# Substitutions in a nanobody designed against high-potential iron-sulfur protein

The target is a high-potential iron-sulfur protein from Pseudomonadota, a small electron carrier. The site addressed here consists mostly of loops and combines hydrophobic side chains with glutamines and lysines.

Target sequence: MNRRHIILQTAGAVALALGGHHAASAAGVKLEESDPTAVSLGYREDTRKVDDKKYPKHAASQNCGGCQLFQGTPQAATAGCPLFAGKQVANGGWCSAWVKKA

Starting nanobody (VHH) sequence: QVQLQESGGGLVQAGGSLRLSCAASGRTSGIFMMGWFRQAPGKEREFVAAIISSGISTYDADSVKGRFAISRDNAKNTVYLQMNSLKPEDTAVYYCAALAFDSDTDYGGFEMYWGQGTQVTVSS

Computed backbone of the complex, before any changes:
Amino acid sequence: MNRRHIILQTAGAVALALGGHHAASAAGVKLEESDPTAVSLGYREDTRKVDDKKYPKHAASQNCGGCQLFQGTPQAATAGCPLFAGKQVANGGWCSAWVKKA
Amino acid sequence: QVQLQESGGGLVQAGGSLRLSCAASGRTSGIFMMGWFRQAPGKEREFVAAIISSGISTYDADSVKGRFAISRDNAKNTVYLQMNSLKPEDTAVYYCAALAFDSDTDYGGFEMYWGQGTQVTVSS
Repeated sequence: MNRRHIILQTAGAVALALGGHHAASAAGVKLEESDPTAVSLGYREDTRKVDDKKYPKHAASQNCGGCQLFQGTPQAATAGCPLFAGKQVANGGWCSAWVKKA
Repeated sequence: QVQLQESGGGLVQAGGSLRLSCAASGRTSGIFMMGWFRQAPGKEREFVAAIISSGISTYDADSVKGRFAISRDNAKNTVYLQMNSLKPEDTAVYYCAALAFDSDTDYGGFEMYWGQGTQVTVSS
């Protein structure tokens, strides 16, 4: 099913042409920085863009690829994160719930 | 802070089932996620399953999907891991984990809390 690979619906063509709402599965979906949970946890796709004044715990050496919750190899470009219902987070990203992989 | 106590581990035959329990106590109101990790000898600790504090959203690792199910008892701050169709490769120490917000720190932030672990051994 090609639709399970579509992380976002386009407002102009795909979603409207198909009618009704297409509830995307959380698994495999890219996490957007605009996602309400992502906003509340301060998720950025690039750790270097995190606002250190807002998140004093942040260091640029912290990224999702080094996080205990990253569900991929440390070299995977993206992987699921349980905090976001398995949505795909960027390896180079970060959120305020970052914890170093043991 | 948060204390986690696991129970339910043991020896079981391949194809069998076990149910693990993890009771959280202490400052539980800040818990955002509870879950299970496991560590086999000589391997890194790996994620198994998690449940978000709302009790609705769960996420399972691919290696256990369809065989394990995490659930929560809303009244008791307790999560369960139902493990079915167990395989010898499921043999590991299983650790309960909680990700909880600790507002008492200077910065405020999430901390990961771990239980002591419970051994699961699956014999062939």

All structures and binding outcomes are computed predictions, not measurements. Residues are numbered sequentially along each chain, not by an antibody scheme.

In the starting model, binder F32 and M33 in CDR1 and L99 in CDR3 gather around target L83. Elsewhere in CDR3, Y107 lies against target P56 and K57, F110 against target L41, S96 and A97, and M112 against target V99. Binder F47 and Y59 meet target Q71 and P82, while framework F37 and W114 touch target Q68. Salt bridges join binder E44 to target K101 and binder E111 to target K57.

Each step alters the running best binder, initially the starting design, and its substitutions are carried forward only if the prediction improves.

## Step 1: Y107L

Binder Y107 in CDR3 rests against target P56 and K57. With Y107L in place, the binder is predicted to fall far short of the running best. The variant cannot be placed reliably on the target. Branched leucine may fit this proline and lysine surface less well than a ring does.

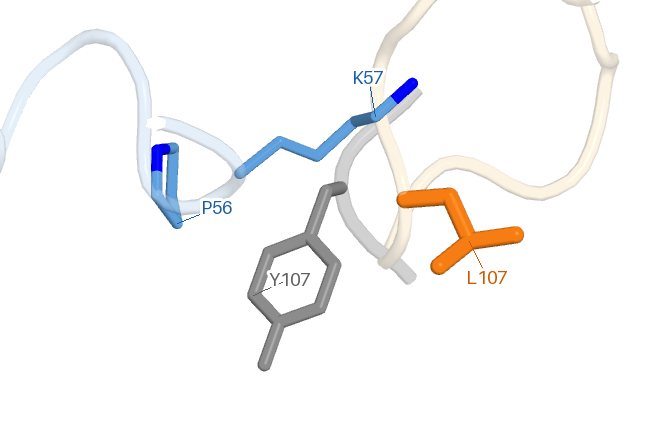
Y107L on the earlier design's pose, with the old side chain gray, the new one orange, and target P56 and K57 blue. Throughout, dashed lines are the polar contacts of just the one model drawn; the description keeps to bonds found in a majority of the models.

## Step 2: A50G and G108Q

Binder A50 in CDR2 has no stable target contact, and G108 in CDR3 only grazes target K57. In a word, the prediction for this pair is better, and it becomes the running best. G50 still has no stable contact and Q108 remains marginal, but the binder shifts and Y107 leaves target P56. The contacts do not explain the gain, and neither substitution can be credited alone.

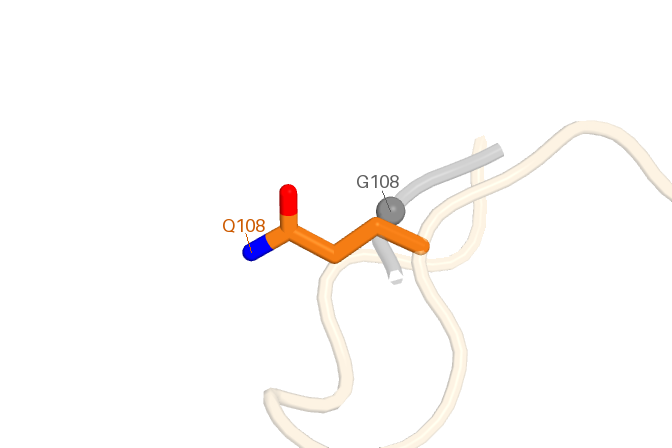
G108Q, with no target residue near enough to be drawn.

## Step 3: L99F and F110L

Binder L99 touches target L83, while F110 lies on target L41, S96 and A97. The predicted affinity of the L99F/F110L variant comes out far behind the running best. No dependable binding arrangement emerges. Both positions stay hydrophobic, which suggests that shape matters at one or both.

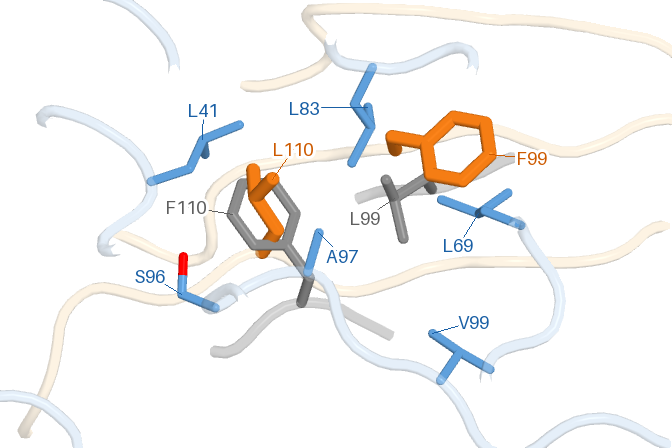
L99F and F110L with target L41, L69, L83, S96, A97 and V99.

## Step 4: M33I

In the running best, binder M33 contacts target L83. With M33I in place, the binder is expected to underperform that design. I33 still reaches target L83, but the pose moves. A flexible, unbranched methionine may settle here more easily than isoleucine, which branches next to the backbone.

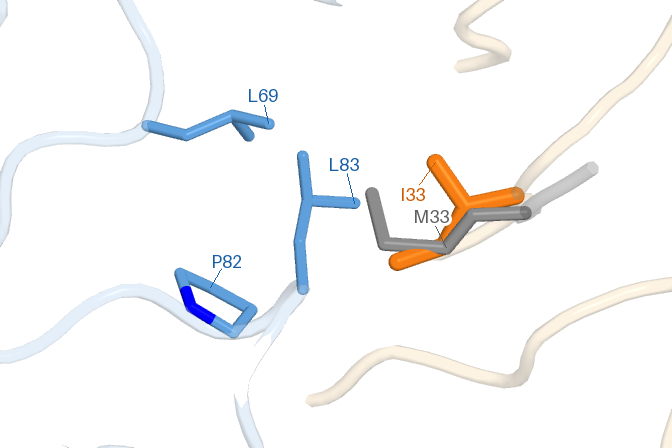
M33I beside target L69, P82 and L83.

## Step 5: L99K

Binder L99 makes a hydrophobic contact with target L83. Put briefly, the prediction for L99K is much worse. The model finds no convincing pose, plausibly because burying a charge among nonpolar target side chains is costly.

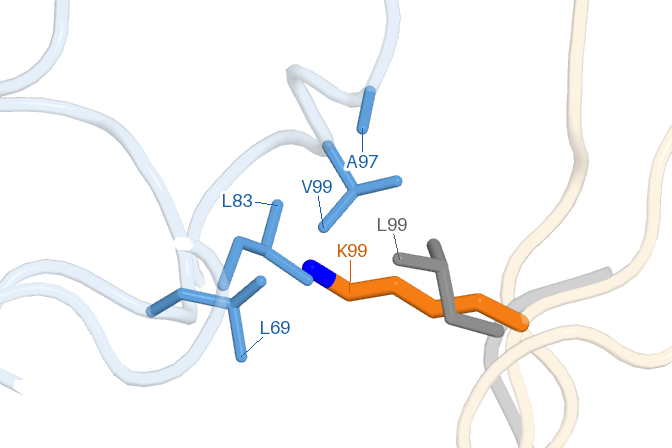
L99K on the earlier design's pose, with target L69, L83, A97 and V99.

## Step 6: L99F and Y107G

Binder L99 sits against target L83, and Y107 against target K57. Set against the running best, the computed affinity of the L99F/Y107G variant trails by a wide margin. In a shifted pose, F99 reaches target L69, L83 and A97, binder M33 gains target P82, and G107 has no stable contact. Broader contact at 99 therefore does not ensure improvement. Crowding by phenylalanine, loss of the ring at 107, or both could be responsible.

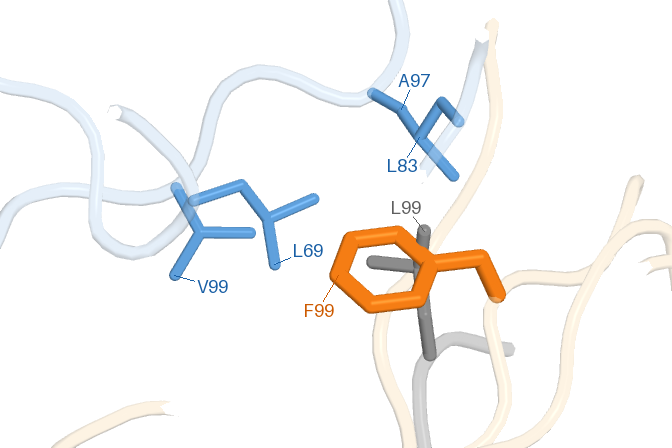
L99F among target L69, L83, A97 and V99.

## Step 7: Y59V and F110G

Binder Y59 in CDR2 covers target P82, A85 and G86, and F110 covers target L41, S96 and A97. With Y59V and F110G in place, the binder is predicted to bind less well than the running best. V59 loses target G86, and G110 only skims target S96 through V99. As the pose shifts, binder M33 gains target P82, and binder D102 forms a salt bridge with target K57 while Y107 leaves it. These gains apparently cannot make up for the removed aromatic surface.

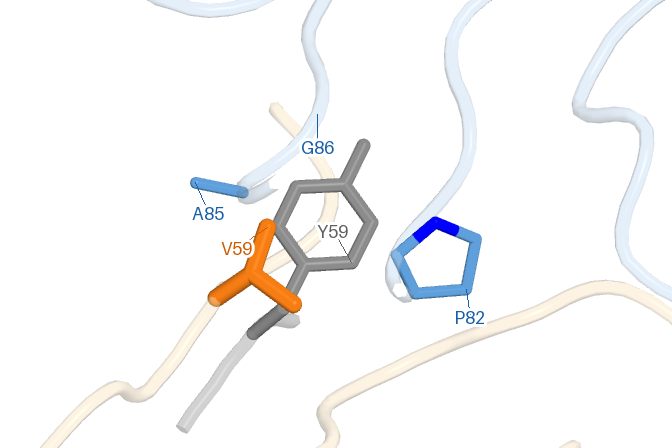
Y59V with target P82, A85 and G86.

## Step 8: L99S and Y107S

Binder L99 and Y107 contact target L83 and K57, respectively. In short, the modelled result of placing serine at both is far worse. No reliable pose is found. Small polar side chains probably offer too little packing surface, although the two effects cannot be separated.

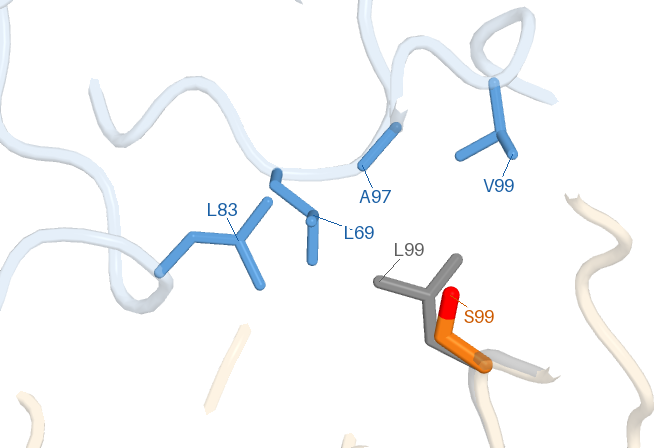
L99S on the earlier design's pose, with target L69, L83, A97 and V99.

## Step 9: Y107P and Q108G

Binder Y107 leans on target K57, which Q108 only brushes. The predicted affinity of the Y107P/Q108G variant comes out ahead, making it the running best. The pose adjusts, P107 contacts both target P56 and K57, and the restored G108 remains peripheral. Proline may hold the loop in a useful shape while offering a compact ring, which leucine, glycine and serine cannot, but the return to glycine at 108 may also contribute. The design now carries A50G and Y107P.

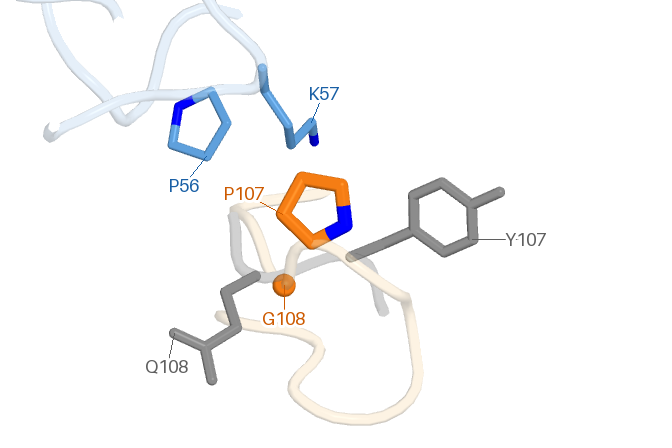
Y107P and Q108G beside target P56 and K57.

## Step 10: G109V and F110Y

Binder G109 lightly touches target K57. F110 lies on target L41, S96 and A97, and its backbone hydrogen-bonds to target K57. With G109V and F110Y in place, the binder is expected to underperform the running best severely. Neither new residue holds a stable contact, and the displaced binder loses the contacts of M33 with target L69, E44 with target K101, and M112 with target Q68. Valine may distort a turn that needs glycine, or the added hydroxyl may not fit.

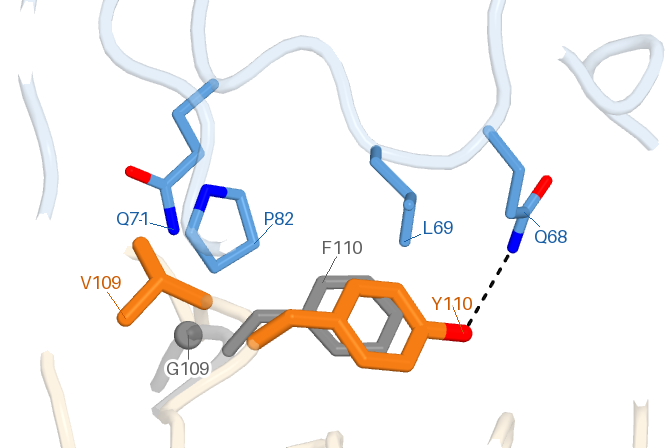
G109V and F110Y, with the old binder laid onto the new pose and target Q68, L69, Q71 and P82 drawn.

## Step 11: Y59I and L99V

Binder Y59 spans target P82, A85 and G86, and L99 meets target L83. Summed up, the prediction for Y59I with L99V is much worse. I59 keeps target P82 and A85, and V99 keeps target L83, but the pose changes, separating binder M33 from target L69 and binder F47 from target Q71. The shorter side chains may preserve their own contacts at the expense of their neighbours' fit.

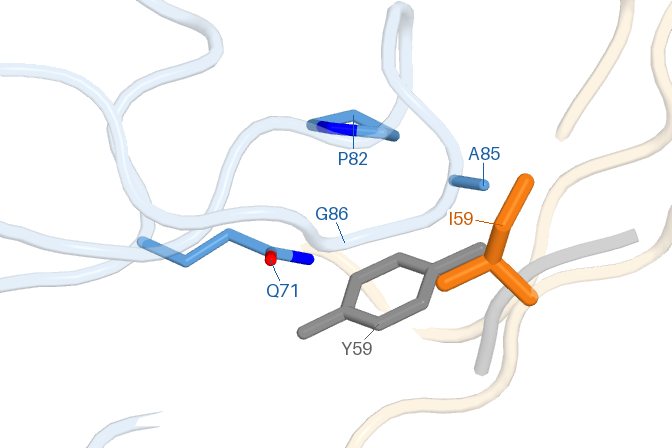
Y59I with target Q71, P82, A85 and G86.

## Step 12: S57T and E111Y

Binder S57 in CDR2 makes no persistent contact, whereas E111 forms a salt bridge with target K57. The modelled affinity of the S57T/E111Y variant falls far behind the running best. T57 remains uninvolved, Y111 only grazes the lysine, and a shift takes binder M112 off target Q68. Loss of the charge pair is the likelier cause, though it is not tested alone.

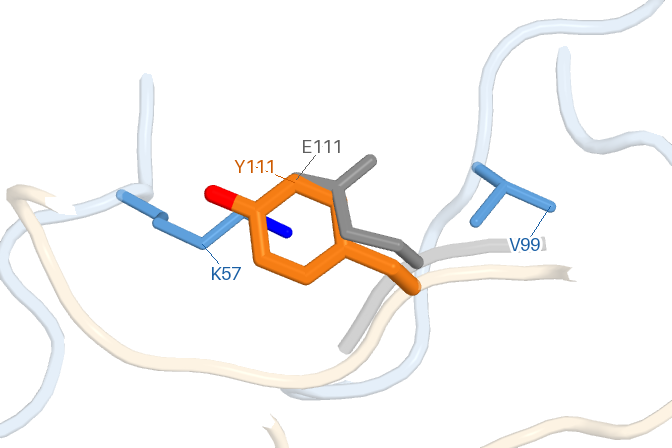
E111Y with target K57 and V99.

## Step 13: F110W

Binder F110 contacts target L41, S96 and A97, with a backbone hydrogen bond to target K57. With F110W in place, the binder is predicted to underperform the running best. W110 keeps the same packing partners, but the hydrogen bond disappears. The larger ring probably nudges the backbone away from the lysine.

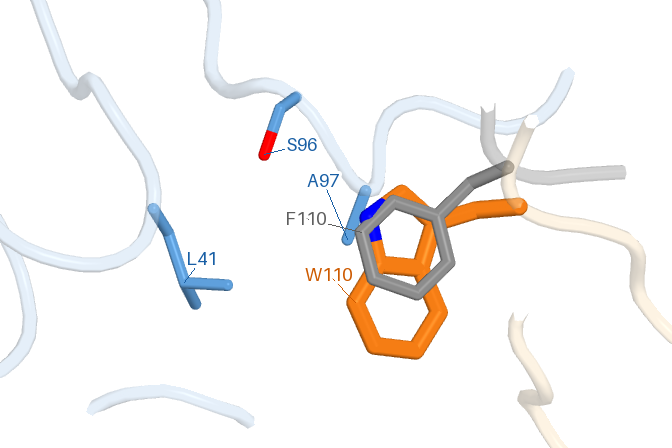
F110W against target L41, S96 and A97.

## Step 14: Y59H and E111P

Binder Y59 rests on target P82, A85 and G86, and E111 pairs with target K57. In brief, the computed outcome for Y59H with E111P is far worse. The variant has no trustworthy pose. Proline removes the charge and restricts the backbone, while histidine offers a smaller, more polar ring, so either could contribute.

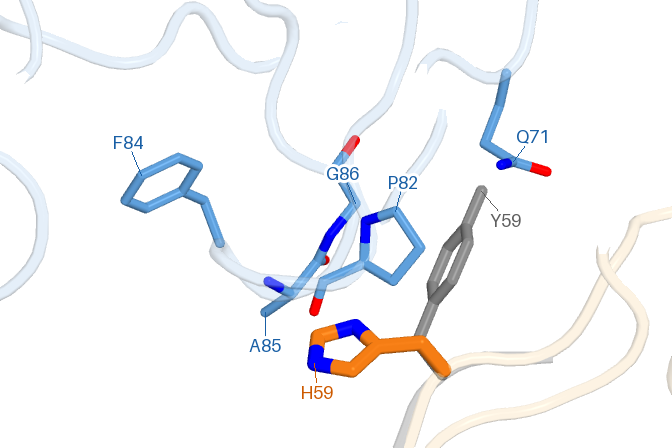
Y59H on the earlier design's pose, with target Q71, P82, F84, A85 and G86.

## Step 15: G108Q and E111F

Binder G108 lies at the fringe of target K57, the salt-bridge partner of E111. The expected affinity of the G108Q/E111F variant comes out far below the running best. Q108 just brushes target P56 and K57, and F111 just brushes target V99. The pose moves, parting binder P107 from target P56 and M112 from target Q68. Since glutamine at 108 is tolerated in step 2, the missing salt bridge is again the stronger suspect.

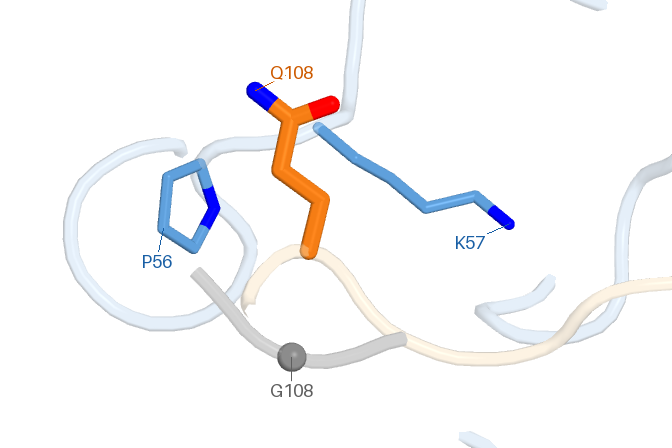
G108Q near target P56 and K57, with the old binder laid onto the new pose.

## Step 16: F32L

Binder F32 in CDR1 touches target L41 and L83. With F32L in place, the binder is predicted to outbind the running best, and the substitution is carried forward. L32 retains target L83, binder L99 gains target V99, and neither L32 nor F110 now rests on target L41. The smaller side chain may let the neighbouring hydrophobic residues seat more comfortably.

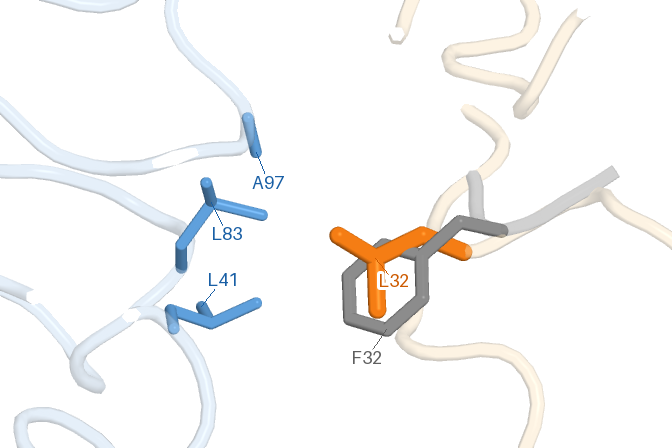
F32L with target L41, L83 and A97.

## Step 17: L32I and I52N

Binder L32 and the CDR2 residue I52 both press against target L83. In a word, the prediction for L32I with I52N is worse. I32 only skims target L41, L83 and A97, and N52 has no stable contact, although binder M33 gains target P82. Looser hydrophobic cover around target L83 is a plausible cause.

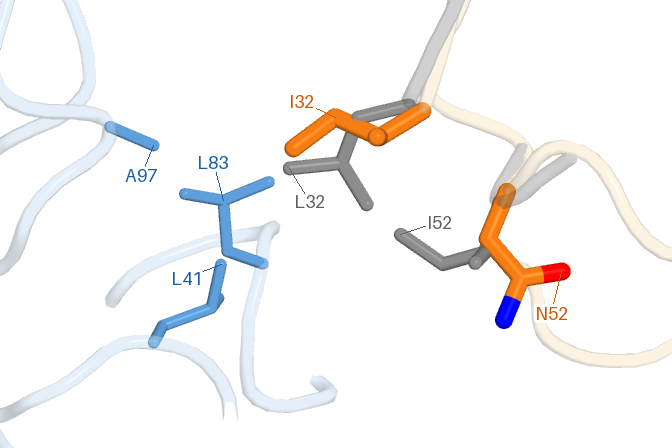
L32I and I52N near target L41, L83 and A97, with the old binder laid onto the new pose.

## Step 18: M33F and G108K

Binder M33 contacts target L69 and L83, while G108 scarcely reaches target K57. The predicted affinity of the M33F/G108K variant comes out behind the running best. Both new residues keep the same partners, so the contacts do not explain the loss. A rigid ring at 33 or a positive charge near the target lysine could be unfavorable.

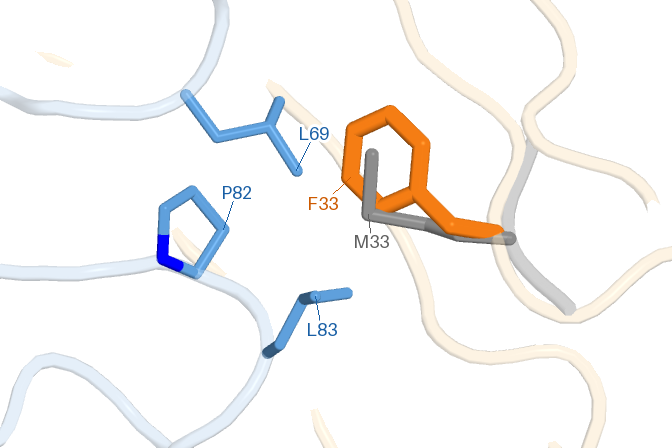
M33F beside target L69, P82 and L83.

## Step 19: L99W

Binder L99 now contacts target L83 and V99. Put simply, the modelled result of L99W is far worse. W99 lies against target L69, A97 and V99 and hydrogen-bonds to the target A97 backbone, but leaves target L83. Binder L32 gains target L41 and M33 gains target P82, while binder E44 loses its salt bridge to target K101 and M112 loses target L69. The bulky indole seems to win local contacts by disturbing the wider interface.

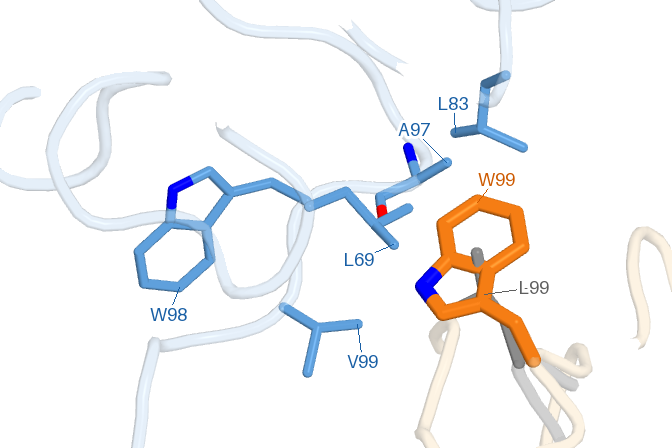
L99W among target L69, L83, A97, W98 and V99.

## The design with F32L, A50G and Y107P

The overall best design comes from step 16. It is predicted to bind far better than the starting nanobody, and its interface is modelled with confidence.

Final sequence: QVQLQESGGGLVQAGGSLRLSCAASGRTSGILMMGWFRQAPGKEREFVAGIISSGISTYDADSVKGRFAISRDNAKNTVYLQMNSLKPEDTAVYYCAALAFDSDTDPGGFEMYWGQGTQVTVSS

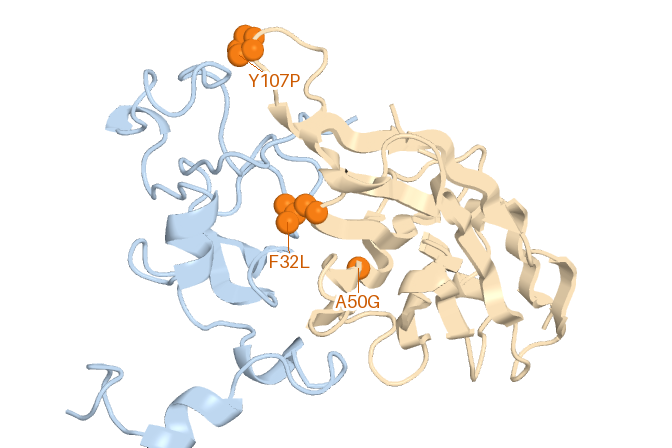
The final complex, with the target pale blue, the binder pale orange, and side chains that differ from the start as orange spheres.

## What the target wants from a binder

The predictions favor moderately sized hydrophobic side chains around target L83, supplied by binder L32, M33, I52 and L99. Leucine outperforms phenylalanine at 32. Every variant that replaces L99 fares far worse, although only lysine and tryptophan are tested alone.

Around target P56 and K57, they favor a CDR3 with proline at 107, glycines at 108 and 109, and glutamate at 111 for the salt bridge. Binder F110 suits the surface at target S96 and A97, and binder Y59 suits target P82, A85 and G86. Much of this evidence comes from paired substitutions, and the contribution of binder G50 remains unresolved. Binder F37, E44, F47, M112 and W114 complete the interface but are never varied.

The predictions argue against charge or extra bulk at binder position 99, tryptophan at 110, trimming the aromatic side chains at 59 and 110, and giving up the charge at 111. They favor side chains that preserve the fit of the whole interface over those that merely add local contacts.